A surface made mostly of loops, with small greasy side chains scattered among acidic, amide and exposed backbone groups, asks a binder to cover the nonpolar patches without stranding the polar groups between them. Such is the site considered here, on a head decoration protein from Eubacteriales, and the binder is a nanobody. All structures and changes in binding below are computational predictions, not experimental observations.

Target sequence: MSRTAFSQVDEYIPDNLIAGNTHPIDTKGFDLAVGTGTLVRGTLINKDGAICNKVGDVIDQPRGILANDATLSSTTITPSLIYISGDFRASEIIVGADVKVADFERELRMLGMFLK

Starting nanobody: EVQLVESGGGLVQPGGSLRLSCAASGRTSSVDIAGWYRQAPGKGRELVAGIIVSSGNTGYADSVKGRFTISRDNAKNTLYLQMNSLRPEDTAVYYCAFIFYSISGRDVYAYYYWGQGTLVTVSS

Predicted starting complex, target first:
Amino acid sequence: MSRTAFSQVDEYIPDNLIAGNTHPIDTKGFDLAVGTGTLVRGTLINKDGAICNKVGDVIDQPRGILANDATLSSTTITPSLIYISGDFRASEIIVGADVKVADFERELRMLGMFLK
Amino acid sequence: EVQLVESGGGLVQPGGSLRLSCAASGRTSSVDIAGWYRQAPGKGRELVAGIIVSSGNTGYADSVKGRFTISRDNAKNTLYLQMNSLRPEDTAVYYCAFIFYSISGRDVYAYYYWGQGTLVTVSS
């Protein structure tokens, strides 16, 4: 599918998550892991489809930023859409309770997602 | 609800080993972190080891790294802590914990389910 339609959508979406257009914004389909509740647009998603977190000396590998709110199922994965590149406002990114957005800055930059 | 039952604590000499077990039952399919915490007398609870359930990655507190190993058996719904080279400062009540995250608005809240604890005493 062509990417031209997505560029037009970015122009018409007023929100605080997108921080500019210095870098191209791109998305991809991505399955969210089973869980409960709703993940909110701006949630940082790890490679396994869950919110990025850490425990002790280990931290998740991020994959992208959730583009739309998604209600999870406790029994099946939830197809969704994540941003995989672009400029994003750090204050609007959601991570696990025991980790800070700044902990992911370097890896996000290496992936093409730039925090502002 | 989640129910957690620890076992395997006891009295052991310095340099010895113990293996703690945590049998879990109830709604465990959505857990975000499964881990072991400990509380020495007069101190707060501190993380010892944990597993990020979505990835299977394990992490440790600096004080136990290289000596303790966390693992789980998904078929038995059981979390383990292998404790080697035990020291007197490892003396504490050890708690199994399952942690669930809940997002309300843009805030993330952690809900902890705890077991009753198992006492580990490391003494000559």

Numbering is sequential along each chain and follows no antibody scheme. Each design makes one edit to the incumbent, the best nanobody so far.

The first design changes CDR2 serine 54, which hydrogen-bonds to target Asn46, to tyrosine. The edit is a predicted loss for binding. The ring rests against target Ala50, but the hydrogen bond is gone, and the new packing apparently does not repay it.

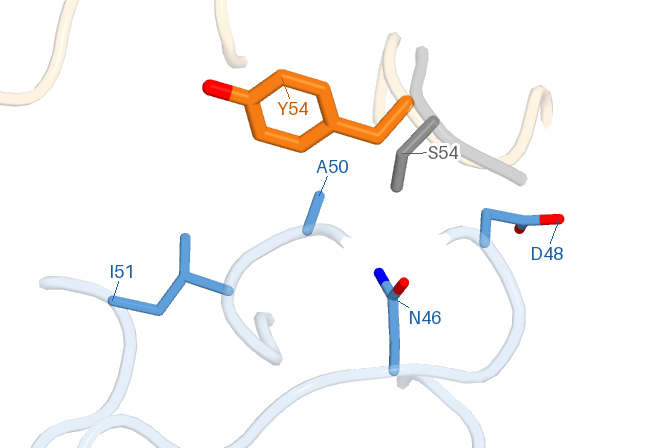
Serine 54 to tyrosine near target Asn46 and Ala50, with the old side chain gray, the new one orange and target residues blue. Here and below, any dashes link polar atoms that lie close in one sampled model; the text follows the consensus of the predictions, so the two can differ.

Isoleucine 52 of CDR2, which lies against target Lys54, Val55 and Asp60, becomes threonine. With the incumbent as the baseline, this sharply lowers predicted affinity. No reliable complex emerges, perhaps because the shorter side chain cannot fill the same space.

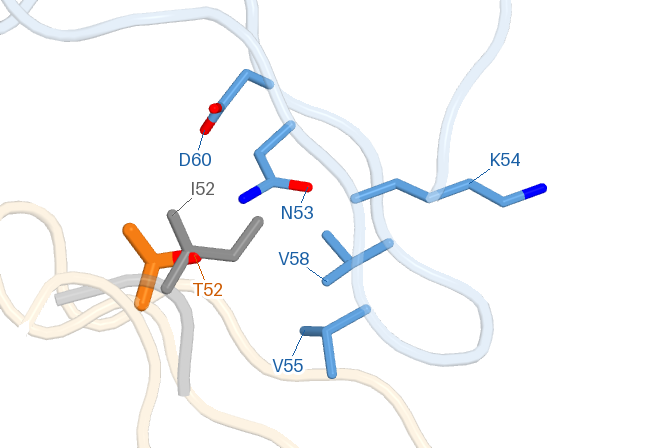
Isoleucine 52 to threonine, overlaid on the incumbent's pose, with target Lys54, Val55 and Asp60.

The next edit is glycine 59 to tyrosine, at a CDR2 position that only skims the target from Val55 to Val58. Seemingly, the variant's computed affinity is about the same as the incumbent's. The ring packs along that stretch, and nanobody Asn57 gains a hydrogen bond to target Asp60. However, nanobody Tyr60 loses its backbone hydrogen bonding to target Asp57, and nanobody Lys65 no longer packs there, so gains and losses probably cancel.

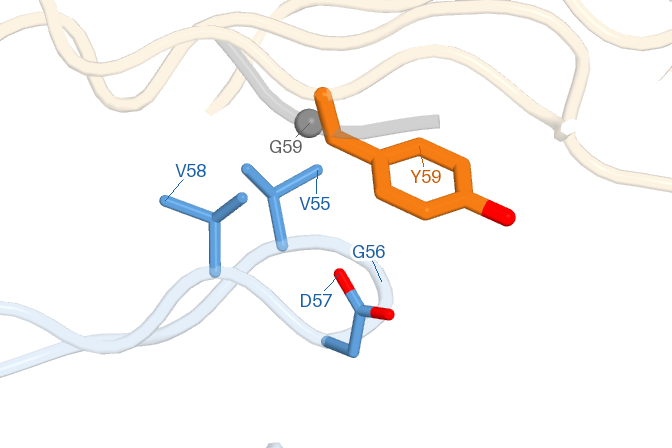
Glycine 59 to tyrosine beside target Val55, Gly56, Asp57 and Val58.

In CDR1, isoleucine 33 grazes target Asn53, Lys54 and Val55, and it is changed to tyrosine. This is a large predicted loss for binding. The model cannot place the variant with confidence; the ring may be too bulky for the gap.

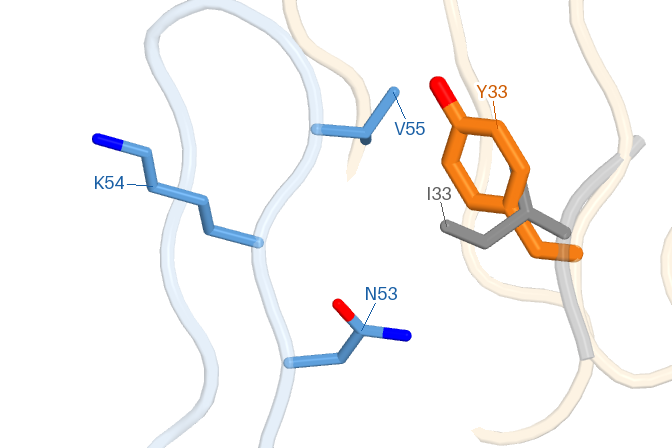
Isoleucine 33 to tyrosine, overlaid on the incumbent's pose, with target Asn53, Lys54 and Val55.

Isoleucine 103 of CDR3, which sits on target Leu39 and Val40, becomes leucine. The edit keeps predicted affinity near the incumbent's baseline. Leucine holds both contacts and also reaches target Ile94, suggesting that this hydrophobic patch accepts either isomer.

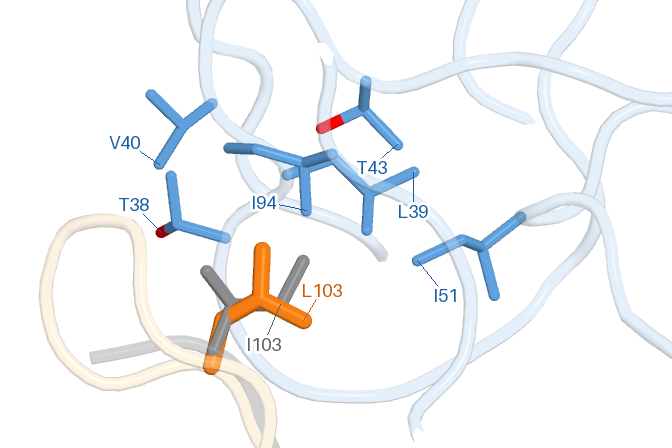
Isoleucine 103 to leucine among target Leu39, Val40 and Ile94.

Another design changes isoleucine 52 to valine, again at the contact with target Lys54, Val55 and Asp60. The variant's modelled affinity appears far lower than the incumbent's, and its docking is uncertain. Valine is nonpolar yet fares like threonine, which points to the reach of isoleucine as the property both lack.

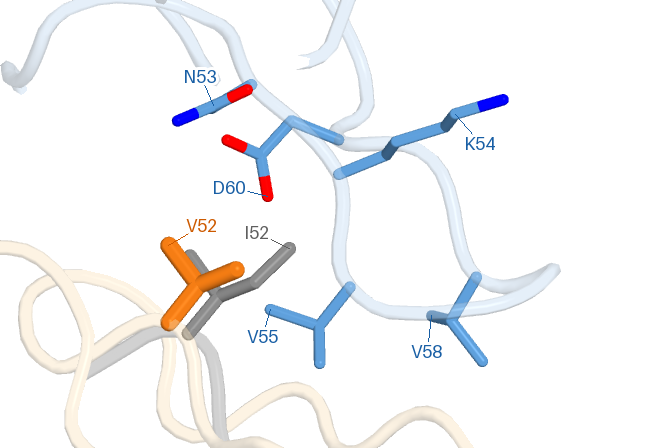
Isoleucine 52 to valine near target Lys54, Val55 and Asp60.

Isoleucine 51 of CDR2, in only marginal contact with target Val55, becomes phenylalanine. The edit is predicted to be binding-neutral. The ring is just as peripheral, so the target probably senses little of the change.

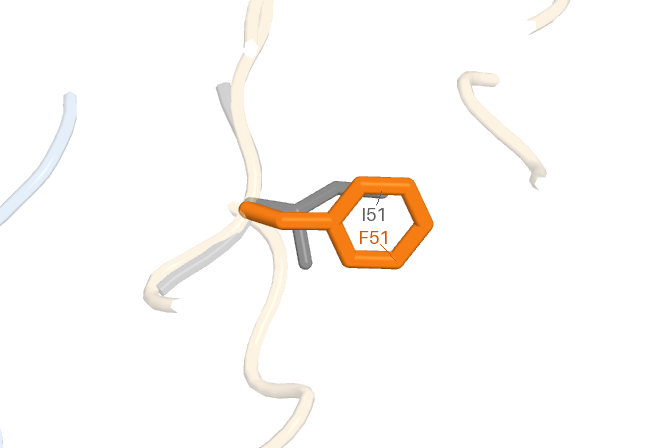
Isoleucine 51 to phenylalanine, with no target residue close enough to be drawn.

In CDR3, alanine 110 brushes target Ala97 and is changed to valine. Relative to the incumbent, this leaves expected affinity essentially at baseline. Valine does pack against that alanine, but so small a patch presumably offers little.

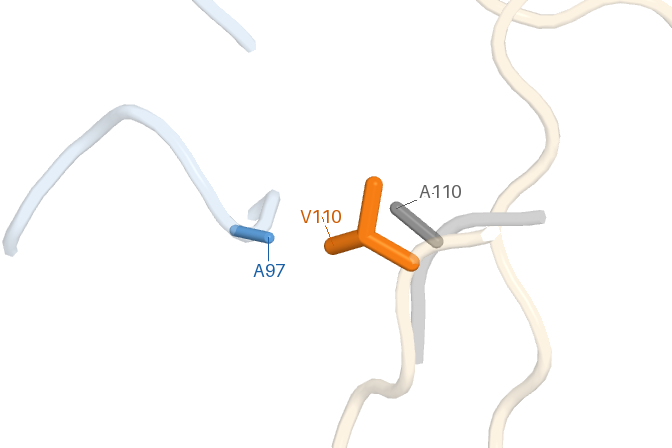
Alanine 110 to valine beside target Ala97.

Threonine 58 of CDR2, which scarcely meets target Val58, becomes phenylalanine. The variant's predicted affinity is higher than the incumbent's, making it the new incumbent, and Phe58 is carried forward. The ring only grazes target Asp57 and Val58, so the contacts do not explain the gain.

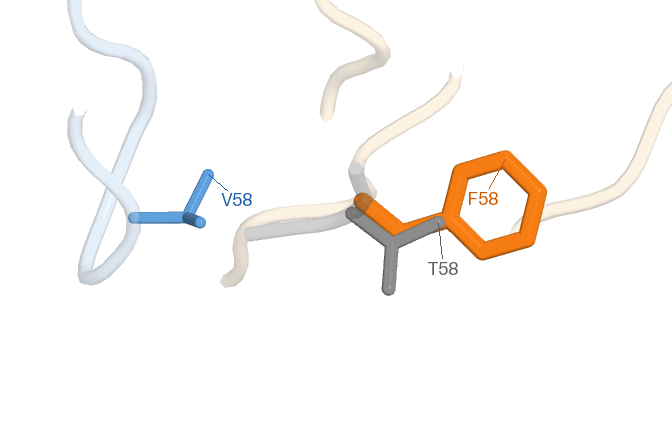
Threonine 58 to phenylalanine near target Val58.

The following design changes CDR2 asparagine 57, which rests on target Val58, to arginine. In the model this edit is binding-neutral. Arginine keeps the packing and hydrogen-bonds to the backbone of target Ile59, while nanobody Val108 picks up target Gly96. The cost of ordering a long, flexible side chain may offset these additions.

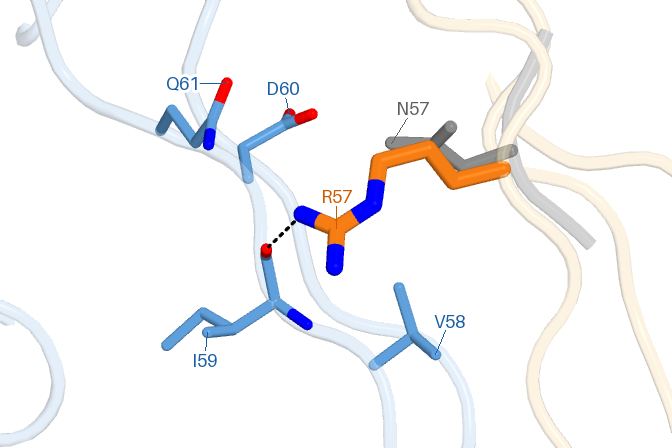
Asparagine 57 to arginine alongside target Val58, Ile59 and Asp60.

Tyrosine 101 of CDR3 packs against target Ile51, Asn53, Gly96 and Ala97 and hydrogen-bonds to Asn53 and Asp98. It becomes glutamate. With the incumbent as the baseline, the edit raises predicted affinity, and this variant, bearing Phe58 and Glu101, takes over. Glutamate gives up target Ile51 and Asp98 but keeps the Asn53 bond and the Gly96 contact, and it gains a hydrogen bond to the backbone of Ala97. Nanobody Val108 also settles against target Gly96. A carboxylate is well suited to accepting a bond from a backbone NH, which may be worth more here than the ring's coverage.

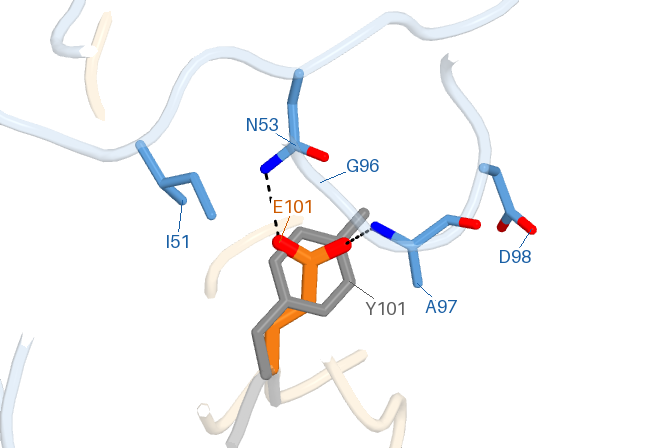
Tyrosine 101 to glutamate among target Asn53, Gly96, Ala97 and Asp98.

Valine 108 of CDR3, now lying on target Gly96 and Ala97, is changed to threonine. Compared with the incumbent's, the variant's computed affinity seems much lower, and no dependable binding mode is found. The two residues are nearly alike in shape, so the likely cost is a hydroxyl pressed into a nonpolar contact.

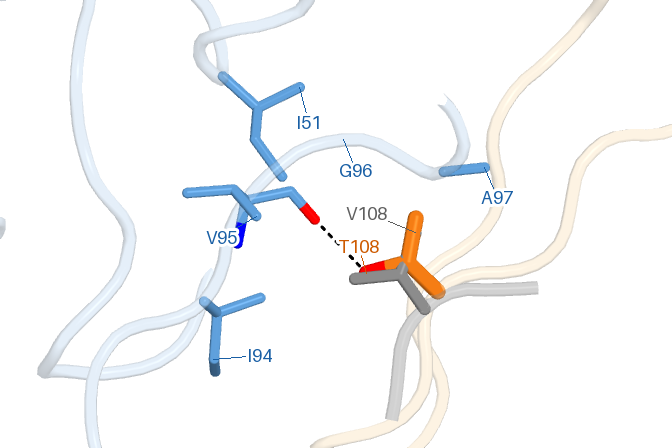
Valine 108 to threonine near target Ile94, Gly96 and Ala97.

Asparagine 57, still against target Val58, next becomes threonine. The edit is a heavy predicted loss for binding, with the complex left unresolved. Since arginine is tolerated, the trouble may be branching close to the backbone, which could disturb the loop or its fit to the target.

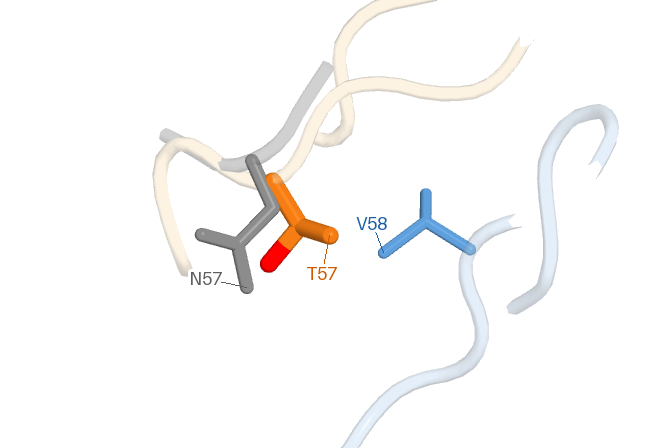
Asparagine 57 to threonine, overlaid on the incumbent's pose, with target Val58.

Glycine 50 of CDR2, which just reaches target Val55, becomes arginine. Against the incumbent, this greatly lowers modelled affinity, and the nanobody's placement is doubtful. Nanobody Leu47 and Ile52 already pack on that valine, probably leaving no room for a long, charged side chain.

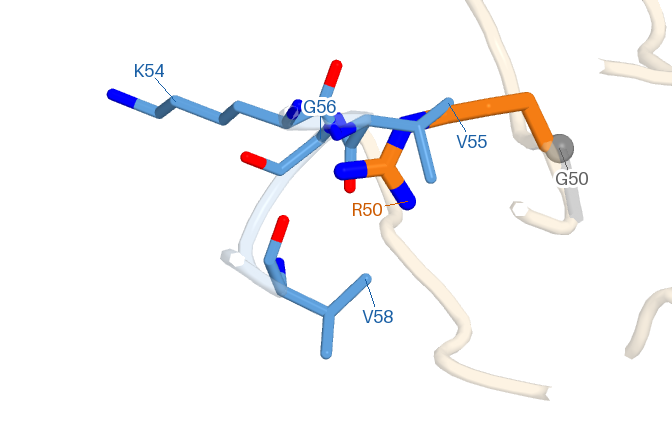
Glycine 50 to arginine, overlaid on the incumbent's pose, with target Lys54, Val55 and Gly56.

Isoleucine 33, which in the current incumbent packs against target Asn53, is changed to glutamate. The variant's predicted affinity looks far lower than the incumbent's, and no convincing complex forms. Taken with the tyrosine result, this suggests that the position needs a compact, nonpolar side chain.

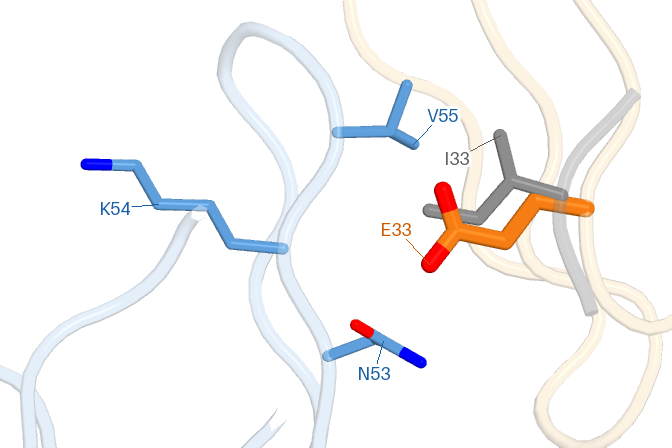
Isoleucine 33 to glutamate, overlaid on the incumbent's pose, with target Asn53, Lys54 and Val55.

Serine 54, the hydrogen-bond partner of target Asn46, becomes aspartate. This is a large computed loss for binding, and the variant has no trustworthy docked structure. Both replacements remove the small hydroxyl that seems to fit here, and aspartate may suffer further from nearby target Asp48 and Asp60.

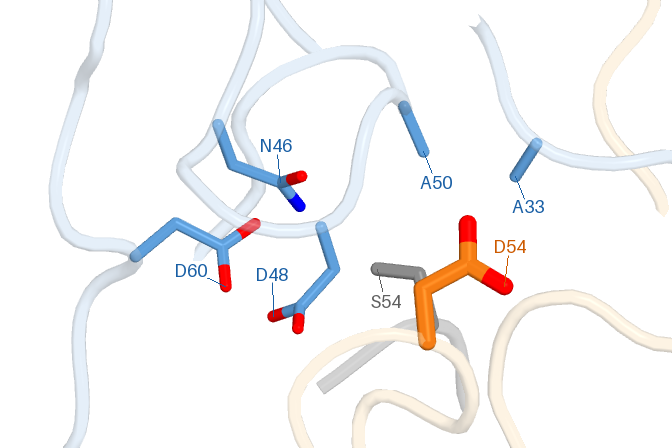
Serine 54 to aspartate, overlaid on the incumbent's pose, with target Asn46, Asp48 and Asp60.

The neighboring serine 55, which hydrogen-bonds to target Asp60, is changed to aspartate. From the incumbent's baseline, the edit steeply lowers expected affinity, leaving the binding geometry unsettled. A hydrogen-bond donor gives way to a carboxylate facing another carboxylate, so repulsion is the probable cause.

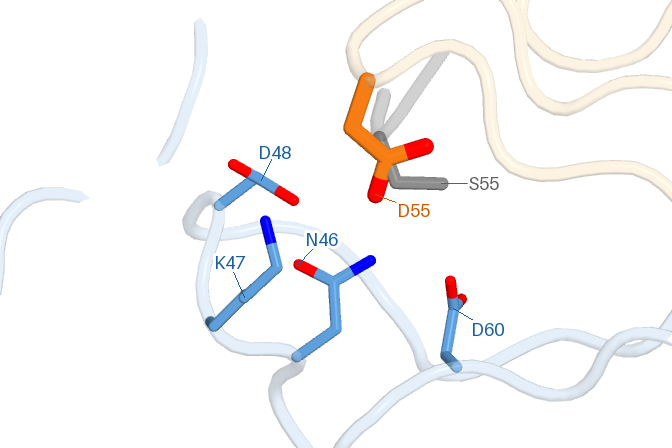
Serine 55 to aspartate, overlaid on the incumbent's pose, with target Asp48 and Asp60.

Arginine 106 of CDR3 forms a salt bridge with target Glu92, hydrogen-bonds to the backbone of Arg41 and Glu92, and packs on Ile94. It becomes serine. The variant's modelled affinity appears much lower than the incumbent's, and its position on the target is uncertain. Serine has neither the charge nor the length that these contacts presumably require.

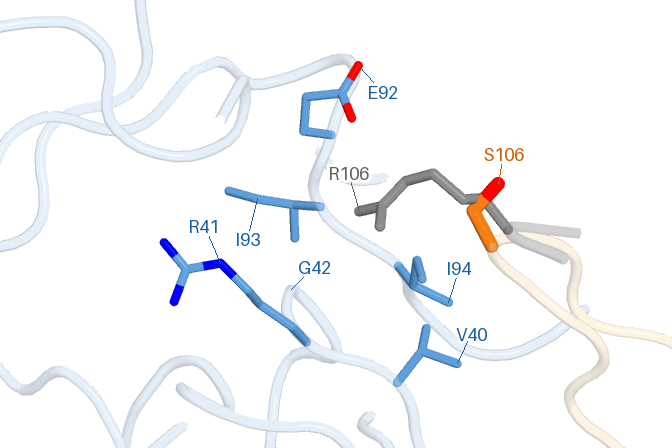
Arginine 106 to serine near target Arg41, Glu92 and Ile94.

The best design overall combines threonine 58 to phenylalanine with tyrosine 101 to glutamate. It is predicted to bind far better than the starting nanobody, through a confidently modelled interface.

Final nanobody: EVQLVESGGGLVQPGGSLRLSCAASGRTSSVDIAGWYRQAPGKGRELVAGIIVSSGNFGYADSVKGRFTISRDNAKNTLYLQMNSLRPEDTAVYYCAFIFESISGRDVYAYYYWGQGTLVTVSS

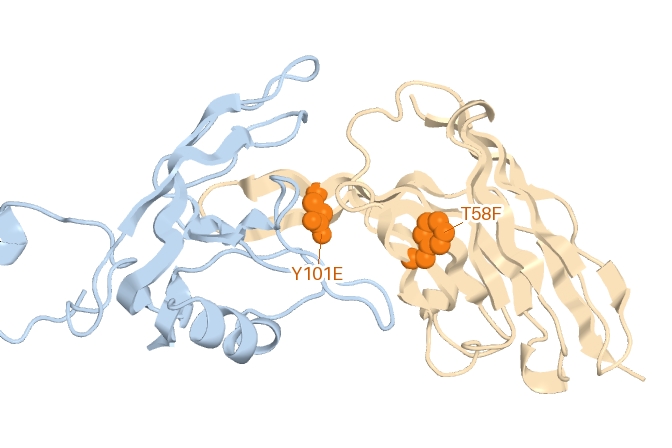
The final complex, with the target pale blue, the nanobody pale orange and the side chains that differ from the start as orange spheres.

For this target, the predictions favor close-fitting aliphatic residues combined with well-placed polar groups. Nanobody Ile52 needs its full length against the target's Asn53 to Val55 loop, with Ile33 and a small residue at position 50 alongside. Ser54 and Ser55 supply small hydroxyls to target Asn46 and Asp60, while framework Tyr60 and Lys65 hold target Asp57 by backbone hydrogen bonding and a salt bridge. In CDR3, the model favors glutamate at 101 for target Asn53 and the Ala97 backbone, isoleucine or leucine at 103, arginine at 106 for target Glu92, and valine at 108. Phenylalanine is preferred to threonine at 58, for reasons the contacts leave open.

The predictions disfavor shortening nanobody positions 52 or 106, placing aspartate at 54 or 55, bulk at 54, a large or charged residue at 33 or 50, and threonine at 57 or 108. Larger side chains at 51, 59 and 110 are tolerated but bring no predicted gain, so added contact alone is a poor guide at this site.